Researcher: The target is a MaoC family dehydratase from a Candidatus Helarchaeota archaeon.

Target sequence: MPTPVNVGIGDEIPPFSIKIDWPMYKKYNRLVHEINPLHFNEKYAQKLGYRTIVVAGVFTSSFFLRSILSWLKDPTHVTNYEIRFHDPVYLDDTITQRATVANKYEKEGKQIIEFDVWVENQDKQKVISGTATAFTEI

Starting minibinder: MLIIKLHFDDISFEEIEQNAKQHLKIFSEVSGRKVTVEIEDTSEDDDEDLGDYVLEFVVEDPDN

Modelled complex:
């Protein structure tokens, strides 16, 4: 199992998976006072051409760094990330966040680690992709 | 300091404004830090990798 100290370019860090069920997503919608029916009304979503209720990009993006933050232990060490949304995430999808090390170098007494990051659904379709940058102390 | 960039395609300006407000609120509340957002219209750029809009958030370090 690679650690932040010994990780190499091309290594994959342990992934994170979660099924987005209605009890979980309903709590989120209530917390943020979601008003867009796309995110809670199936018939409304289907009228717009979606398969069913669409999970908000804000919610799915919260998982973008999950494996990296668990692996690093200190979330303040992430300095930059960039997300592109590709496909909708739907209620009851299982998403898996994955990351590989794209680059690693030293700067000002710190190790800088750059990641390629993506989220895929149960059908292995990339729904989110992007990059992240973090540092560790040497 | 944390810099976050979100790239969006196939989205109206009204929807992008709503996304910006939602993300700003969440990032600010979760971090307890000063957060700013900028919306960049990238739909006219030649670089098709940029998409229609980019939201850039800057999450500042704590005061102290």

Modeller: All structures and binding effects here are computed rather than measured.

Researcher: What does I4V/L6F/F27L do to binding?

Modeller: It weakens predicted binding. On the binder's first strand, V4 still rests against target Y81, while the larger F6 reaches target S61 and F85 as well as I83. In the binder's helix, position 27 loses a glancing contact with Y81. These contacts don't reveal which mutation hurts.

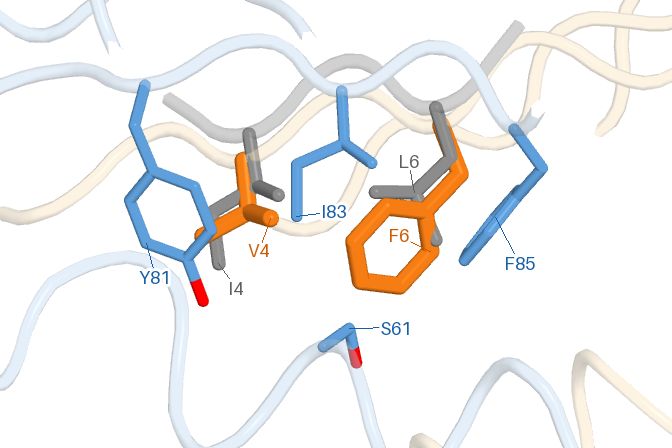
L6F and I4V, with old side chains gray, new ones orange, and target S61, Y81, I83 and F85 blue. Dashes in these pictures mark polar contacts in a single prediction; some don't hold up in repeat predictions, and the text doesn't count them.

Researcher: Is D9P positive, negative or null for affinity?

Modeller: Null, by prediction. This strand position trades a salt bridge with target R84 for packing against target F85. Either the bridge contributes little or the packing compensates.

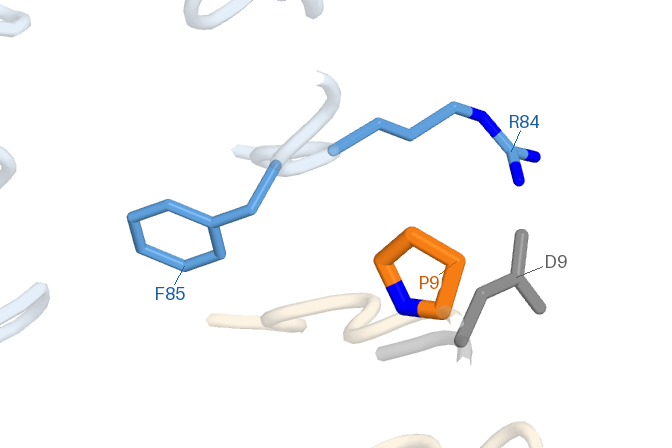
D9P beside target R84 and F85.

Researcher: Does H7M/D49S bind more strongly than the current lead?

Modeller: No, modelled binding weakens. Binder M7 adds a backbone hydrogen bond with target F85, but loses histidine's hydrogen bond to E82 and its packing against I83. The binder's loop residue 49 keeps its backbone bond to target R84, so I suspect H7M, though it isn't isolated.

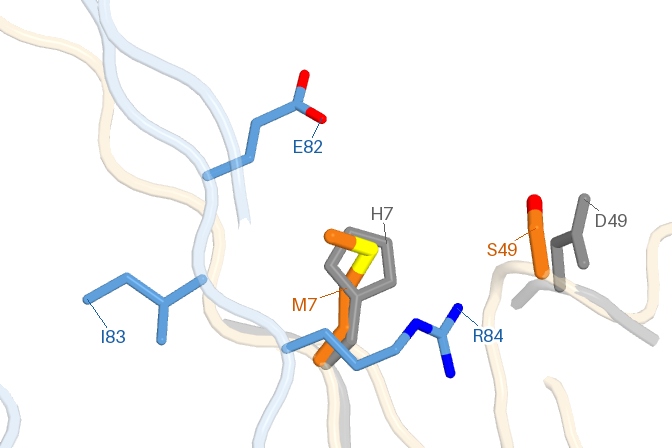
H7M and D49S with target E82, I83 and R84.

Researcher: Is it correct that L2I/H23F/L50M outperforms the current lead?

Modeller: No, the two are predicted to be on par. Binder L2 lies against target V78 through Y81, whereas I2 only grazes V78 and T79. Binder F23 still meets target V58, and loop residue 50 loses a faint contact with R84. New hydrogen bonds, from binder E15 to target N36 and binder Q22 to target Y28, may offset the losses.

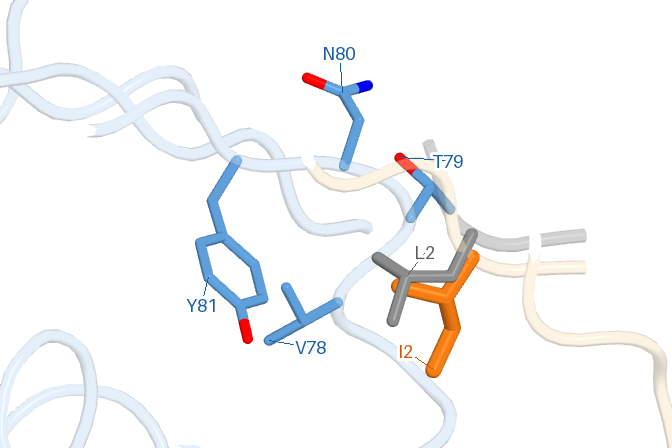
L2I beside target V78, T79, N80 and Y81.

Researcher: Would you keep L6K/H23V/R33T or drop it?

Modeller: Drop it; predicted binding suffers badly. Originally, binder L6 and H23 sit against target I83 and V58, and loop residue R33 skims target T76. The variant has no reliable bound structure to compare. Placing a charged lysine beside hydrophobic I83 is one plausible cost.

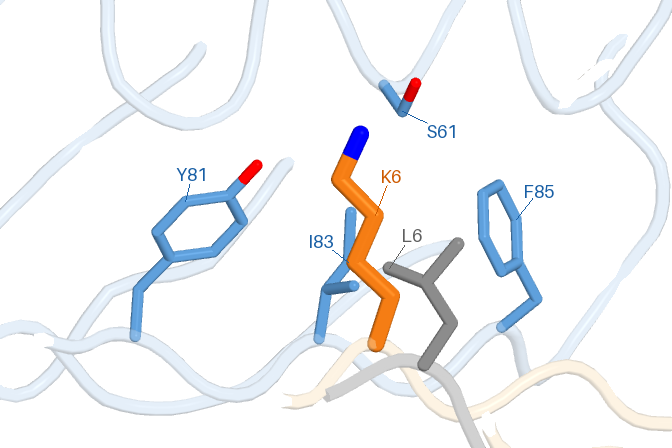
L6K with target S61, Y81, I83 and F85.

Researcher: I'm worried N19Q/K21R/H23M might wreck binding. Should I be?

Modeller: No, it is predicted to enhance binding and becomes the current lead. In the binder's helix, N19 hardly reaches target V58. Glutamine, one carbon longer, packs against it and hydrogen-bonds to the backbone of target G57 and V58. Binder M23 keeps the V58 contact, R21 has no stable partner, and E15 gains hydrogen bonds to target N36 and H39 while nearing negatively charged E34. Glutamine's reach is a plausible explanation, but the mutations share the credit.

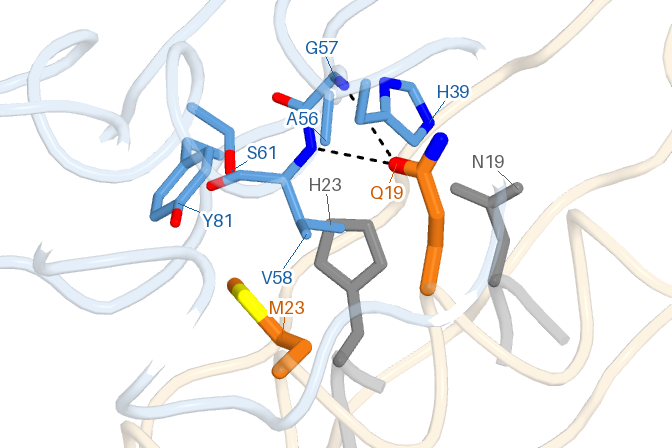
N19Q and H23M near target H39, G57, V58 and S61.

Researcher: What does F8W/E29M do to binding?

Modeller: Computed binding weakens. Binder W8 keeps the packing against target F85 and adds G57, while helix residue 29 goes from brushing target L31 to resting on it. However, binder Q19 loses its bond to G57, and binder L2 and K25 lose contact with target N80 and V32, respectively. The added bulk may disturb the fit elsewhere.

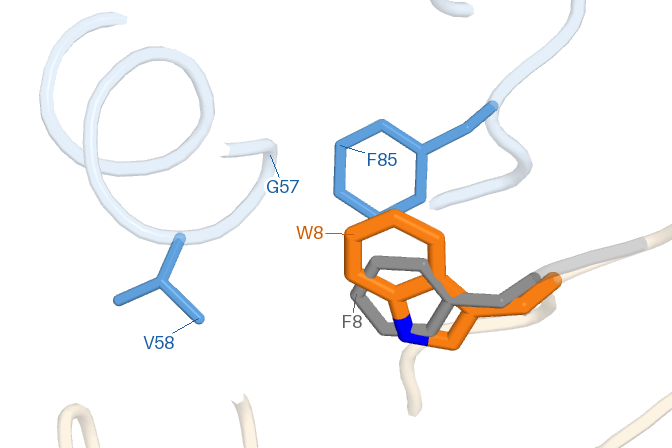
F8W beside target G57, V58 and F85.

Researcher: How do you rate I3L/I4H/R21K: positive, negative or null?

Modeller: Strongly negative in the prediction, with no dependable binding arrangement. In the lead, binder I3 pairs its backbone with target T79 and Y81, binder I4 leans on Y81, and R21 has no steady partner. A polar histidine might unsettle that strand pairing, but this is conjecture.

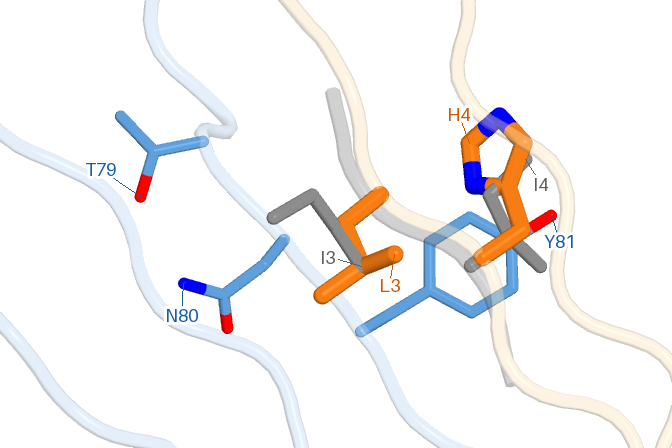
I3L and I4H with target T79, N80 and Y81.

Researcher: Does L2Y/I4T give stronger binding than the current lead?

Modeller: No, predicted binding falls sharply. Binder Y2 retains only target T79 from leucine's contacts, and binder I3 loses its backbone bond to T79. T4 still touches target Y81 but is more polar than isoleucine. The start of the strand seems to loosen, although binder L6 gains contact with target F85.

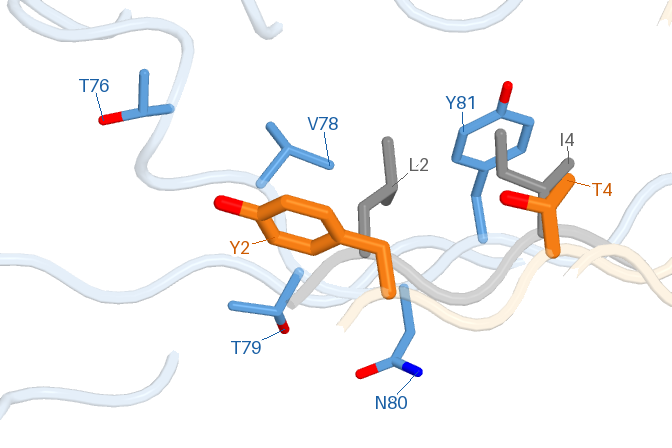
L2Y and I4T near target V78, T79, N80 and Y81.

Researcher: Is it fair to say L2V/F8M/E15D outperforms the current lead?

Modeller: No, it is predicted to underperform by far. Binder V2 only skims target V78 and T79, while M8 keeps target F85. The shorter binder D15 loses glutamate's hydrogen bonds to target N36 and H39. Since the L2I variant sheds similar packing without a net penalty, position 2 alone may not explain this.

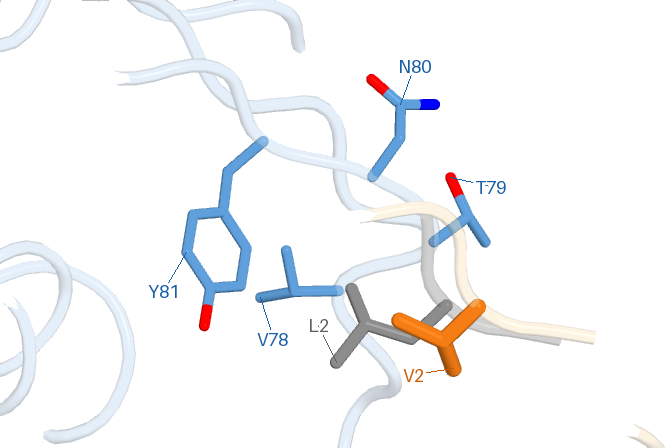
L2V beside target V78, T79, N80 and Y81.

Researcher: Would you keep or drop Q22E?

Modeller: Drop it; modelled binding is far weaker. Binder Q22, in the helix, hydrogen-bonds to target Y28 and E34 and lies against V32. Glutamate loses these contacts. It is similar in size, but lacks the amide's hydrogen-bond donor and puts a negative charge beside E34, so repulsion is a likely cause.

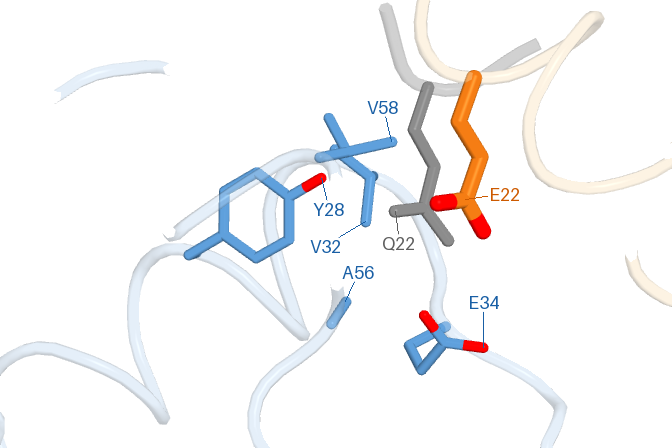
Q22E among target Y28, V32, E34 and V58.

Researcher: Should I worry that F27L might wreck binding?

Modeller: No, it is expected to improve binding, and it joins the current lead. Binder F27 only brushes target Y81, and L27 has no lasting target contact, so the contacts don't explain the gain. Perhaps the smaller side chain lets the helix settle better.

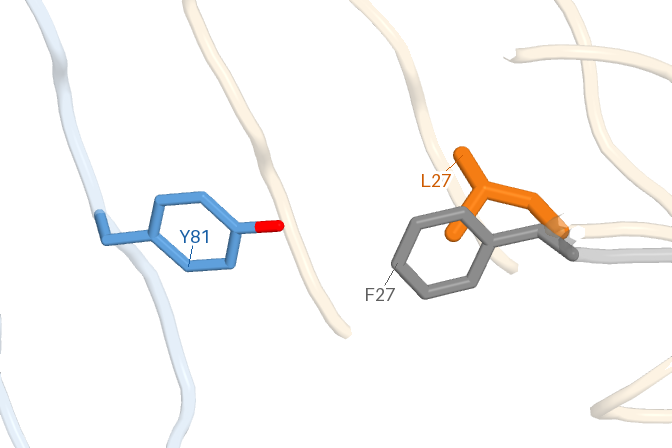
F27L near target Y81.

Researcher: What does L2T/Q22W/I26W do to binding?

Modeller: It greatly weakens predicted binding. Binder T2 bonds to the backbone of target V78 but keeps packing only with T79. Binder W22 covers target Y28, V32 and V58 without glutamine's hydrogen bonds, and W26 leaves Y28 and V32 for target S62. The tryptophans may be too bulky for this face of the helix.

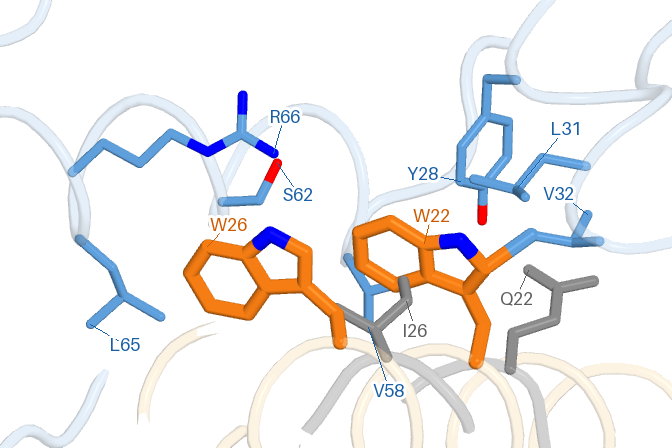
Q22W and I26W with target Y28, V32, V58 and S62.

Researcher: Rate I4L/K5T/L6E as positive, negative or null for affinity.

Modeller: Negative, by a large computed margin. Binder L4 reaches target I83 as well as Y81, and T5 preserves the backbone pairing and the contact with target E82. Binder E6, however, replaces leucine with a carboxylate against hydrophobic target I83 and F85. Together with the L6K variant, this suggests that charge is poorly tolerated there.

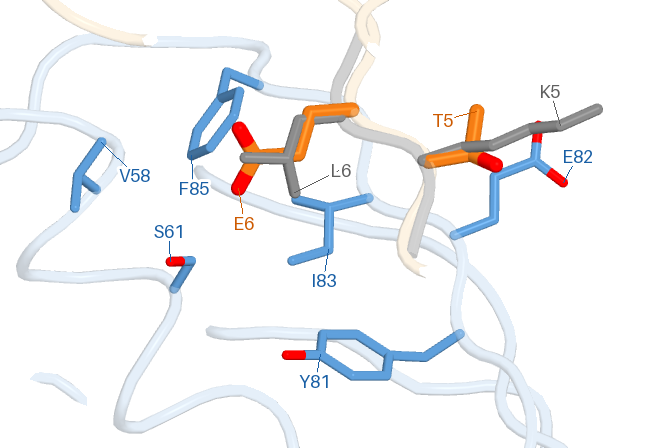
K5T and L6E beside target Y81, E82, I83 and F85.

Researcher: Does I4V/Q18N bring stronger binding than the current lead?

Modeller: Yes, predicted binding strengthens, and both mutations carry forward. In the helix, binder N18 keeps glutamine's packing against target I35 and adds a hydrogen bond to E34, whose carboxylate suits an amide donor. Binder V4 stays on target Y81, and L6 gains target F85. Neither mutation is isolated. With I4V and F27L now both in improved designs, L6F looks the likeliest liability in the first variant.

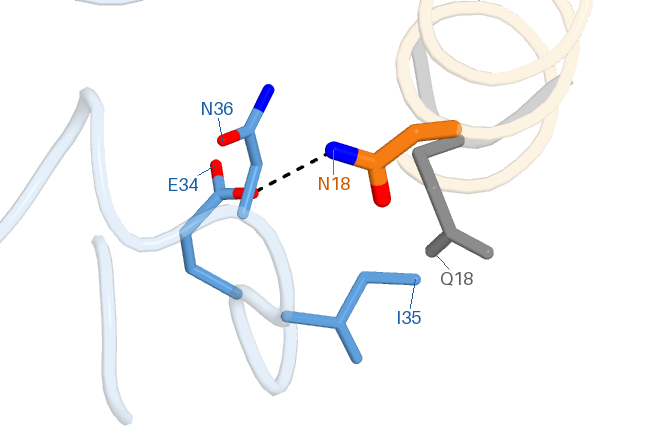
Q18N with target E34, I35 and N36.

Researcher: Is it correct that M1L/E15Q outperforms the current lead?

Modeller: No, modelled performance is about level. Binder residue 1 only grazes target T79 either way. Binder Q15 keeps the hydrogen bonds to target N36 and H39 while removing the like charge near E34, and Q19 regains its bond to target G57. The charge at position 15 apparently costs little, and the lead stays unchanged.

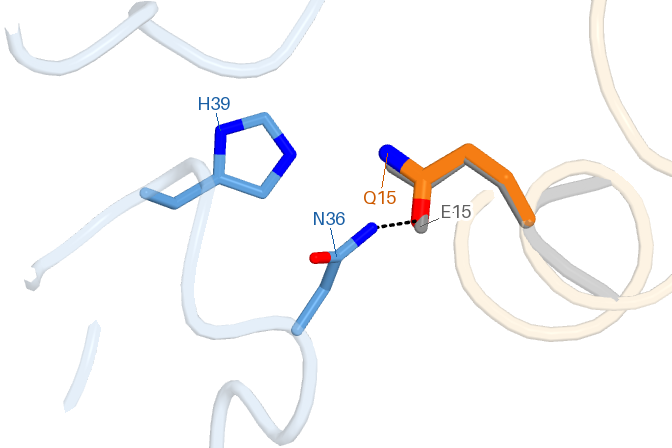
E15Q beside target N36 and H39.

Researcher: Which design is best overall?

Modeller: The one carrying I4V/Q18N/N19Q/K21R/H23M/F27L. It is predicted to bind far better than the start, with a confidently modelled interface.

Final sequence: MLIVKLHFDDISFEEIENQARQMLKILSEVSGRKVTVEIEDTSEDDDEDLGDYVLEFVVEDPDN

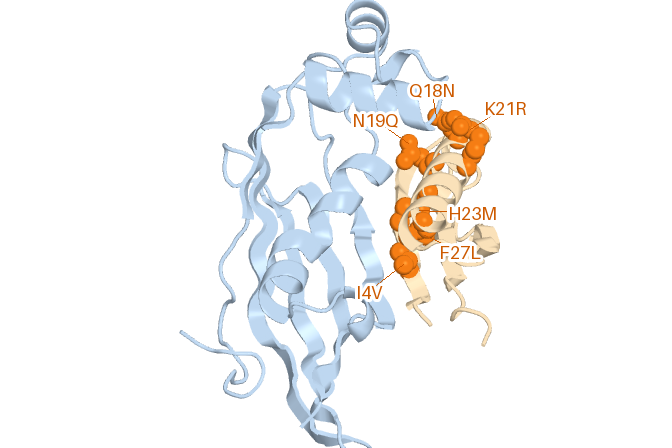
The final complex, with the target pale blue, the binder pale orange, and side chains that differ from the start as orange spheres.

Researcher: What does this target want from a binder?

Modeller: The predictions favor a strand and a helix working together. Binder residues 3, 5 and 7 pair their backbones with the target strand from T79 to F85. Hydrophobic binder L2, V4, L6 and F8 cover target V78, Y81, I83 and F85, while binder H7 hydrogen-bonds to E82 and R84. The salt bridge from binder D9 appears replaceable.

On the helix, they favor polar side chains of suitable length: glutamate or glutamine at 15 for target N36 and H39, amides at 18 and 22 for target E34, and glutamine at 19 for the backbone of target V58. In the final model, binder R21 also bonds to the backbone of target V32 and H33. Binder M23 and I26 supply hydrophobic packing, the former against target V58 and the latter against Y28 and V32, and leucine is preferred to phenylalanine at 27.

The clearest thing to avoid is a negative charge at binder position 22. Variants with several mutations also argue, less directly, against charge at 6, polar residues at 4, a shorter side chain at 15, and tryptophan at 8, 22 or 26.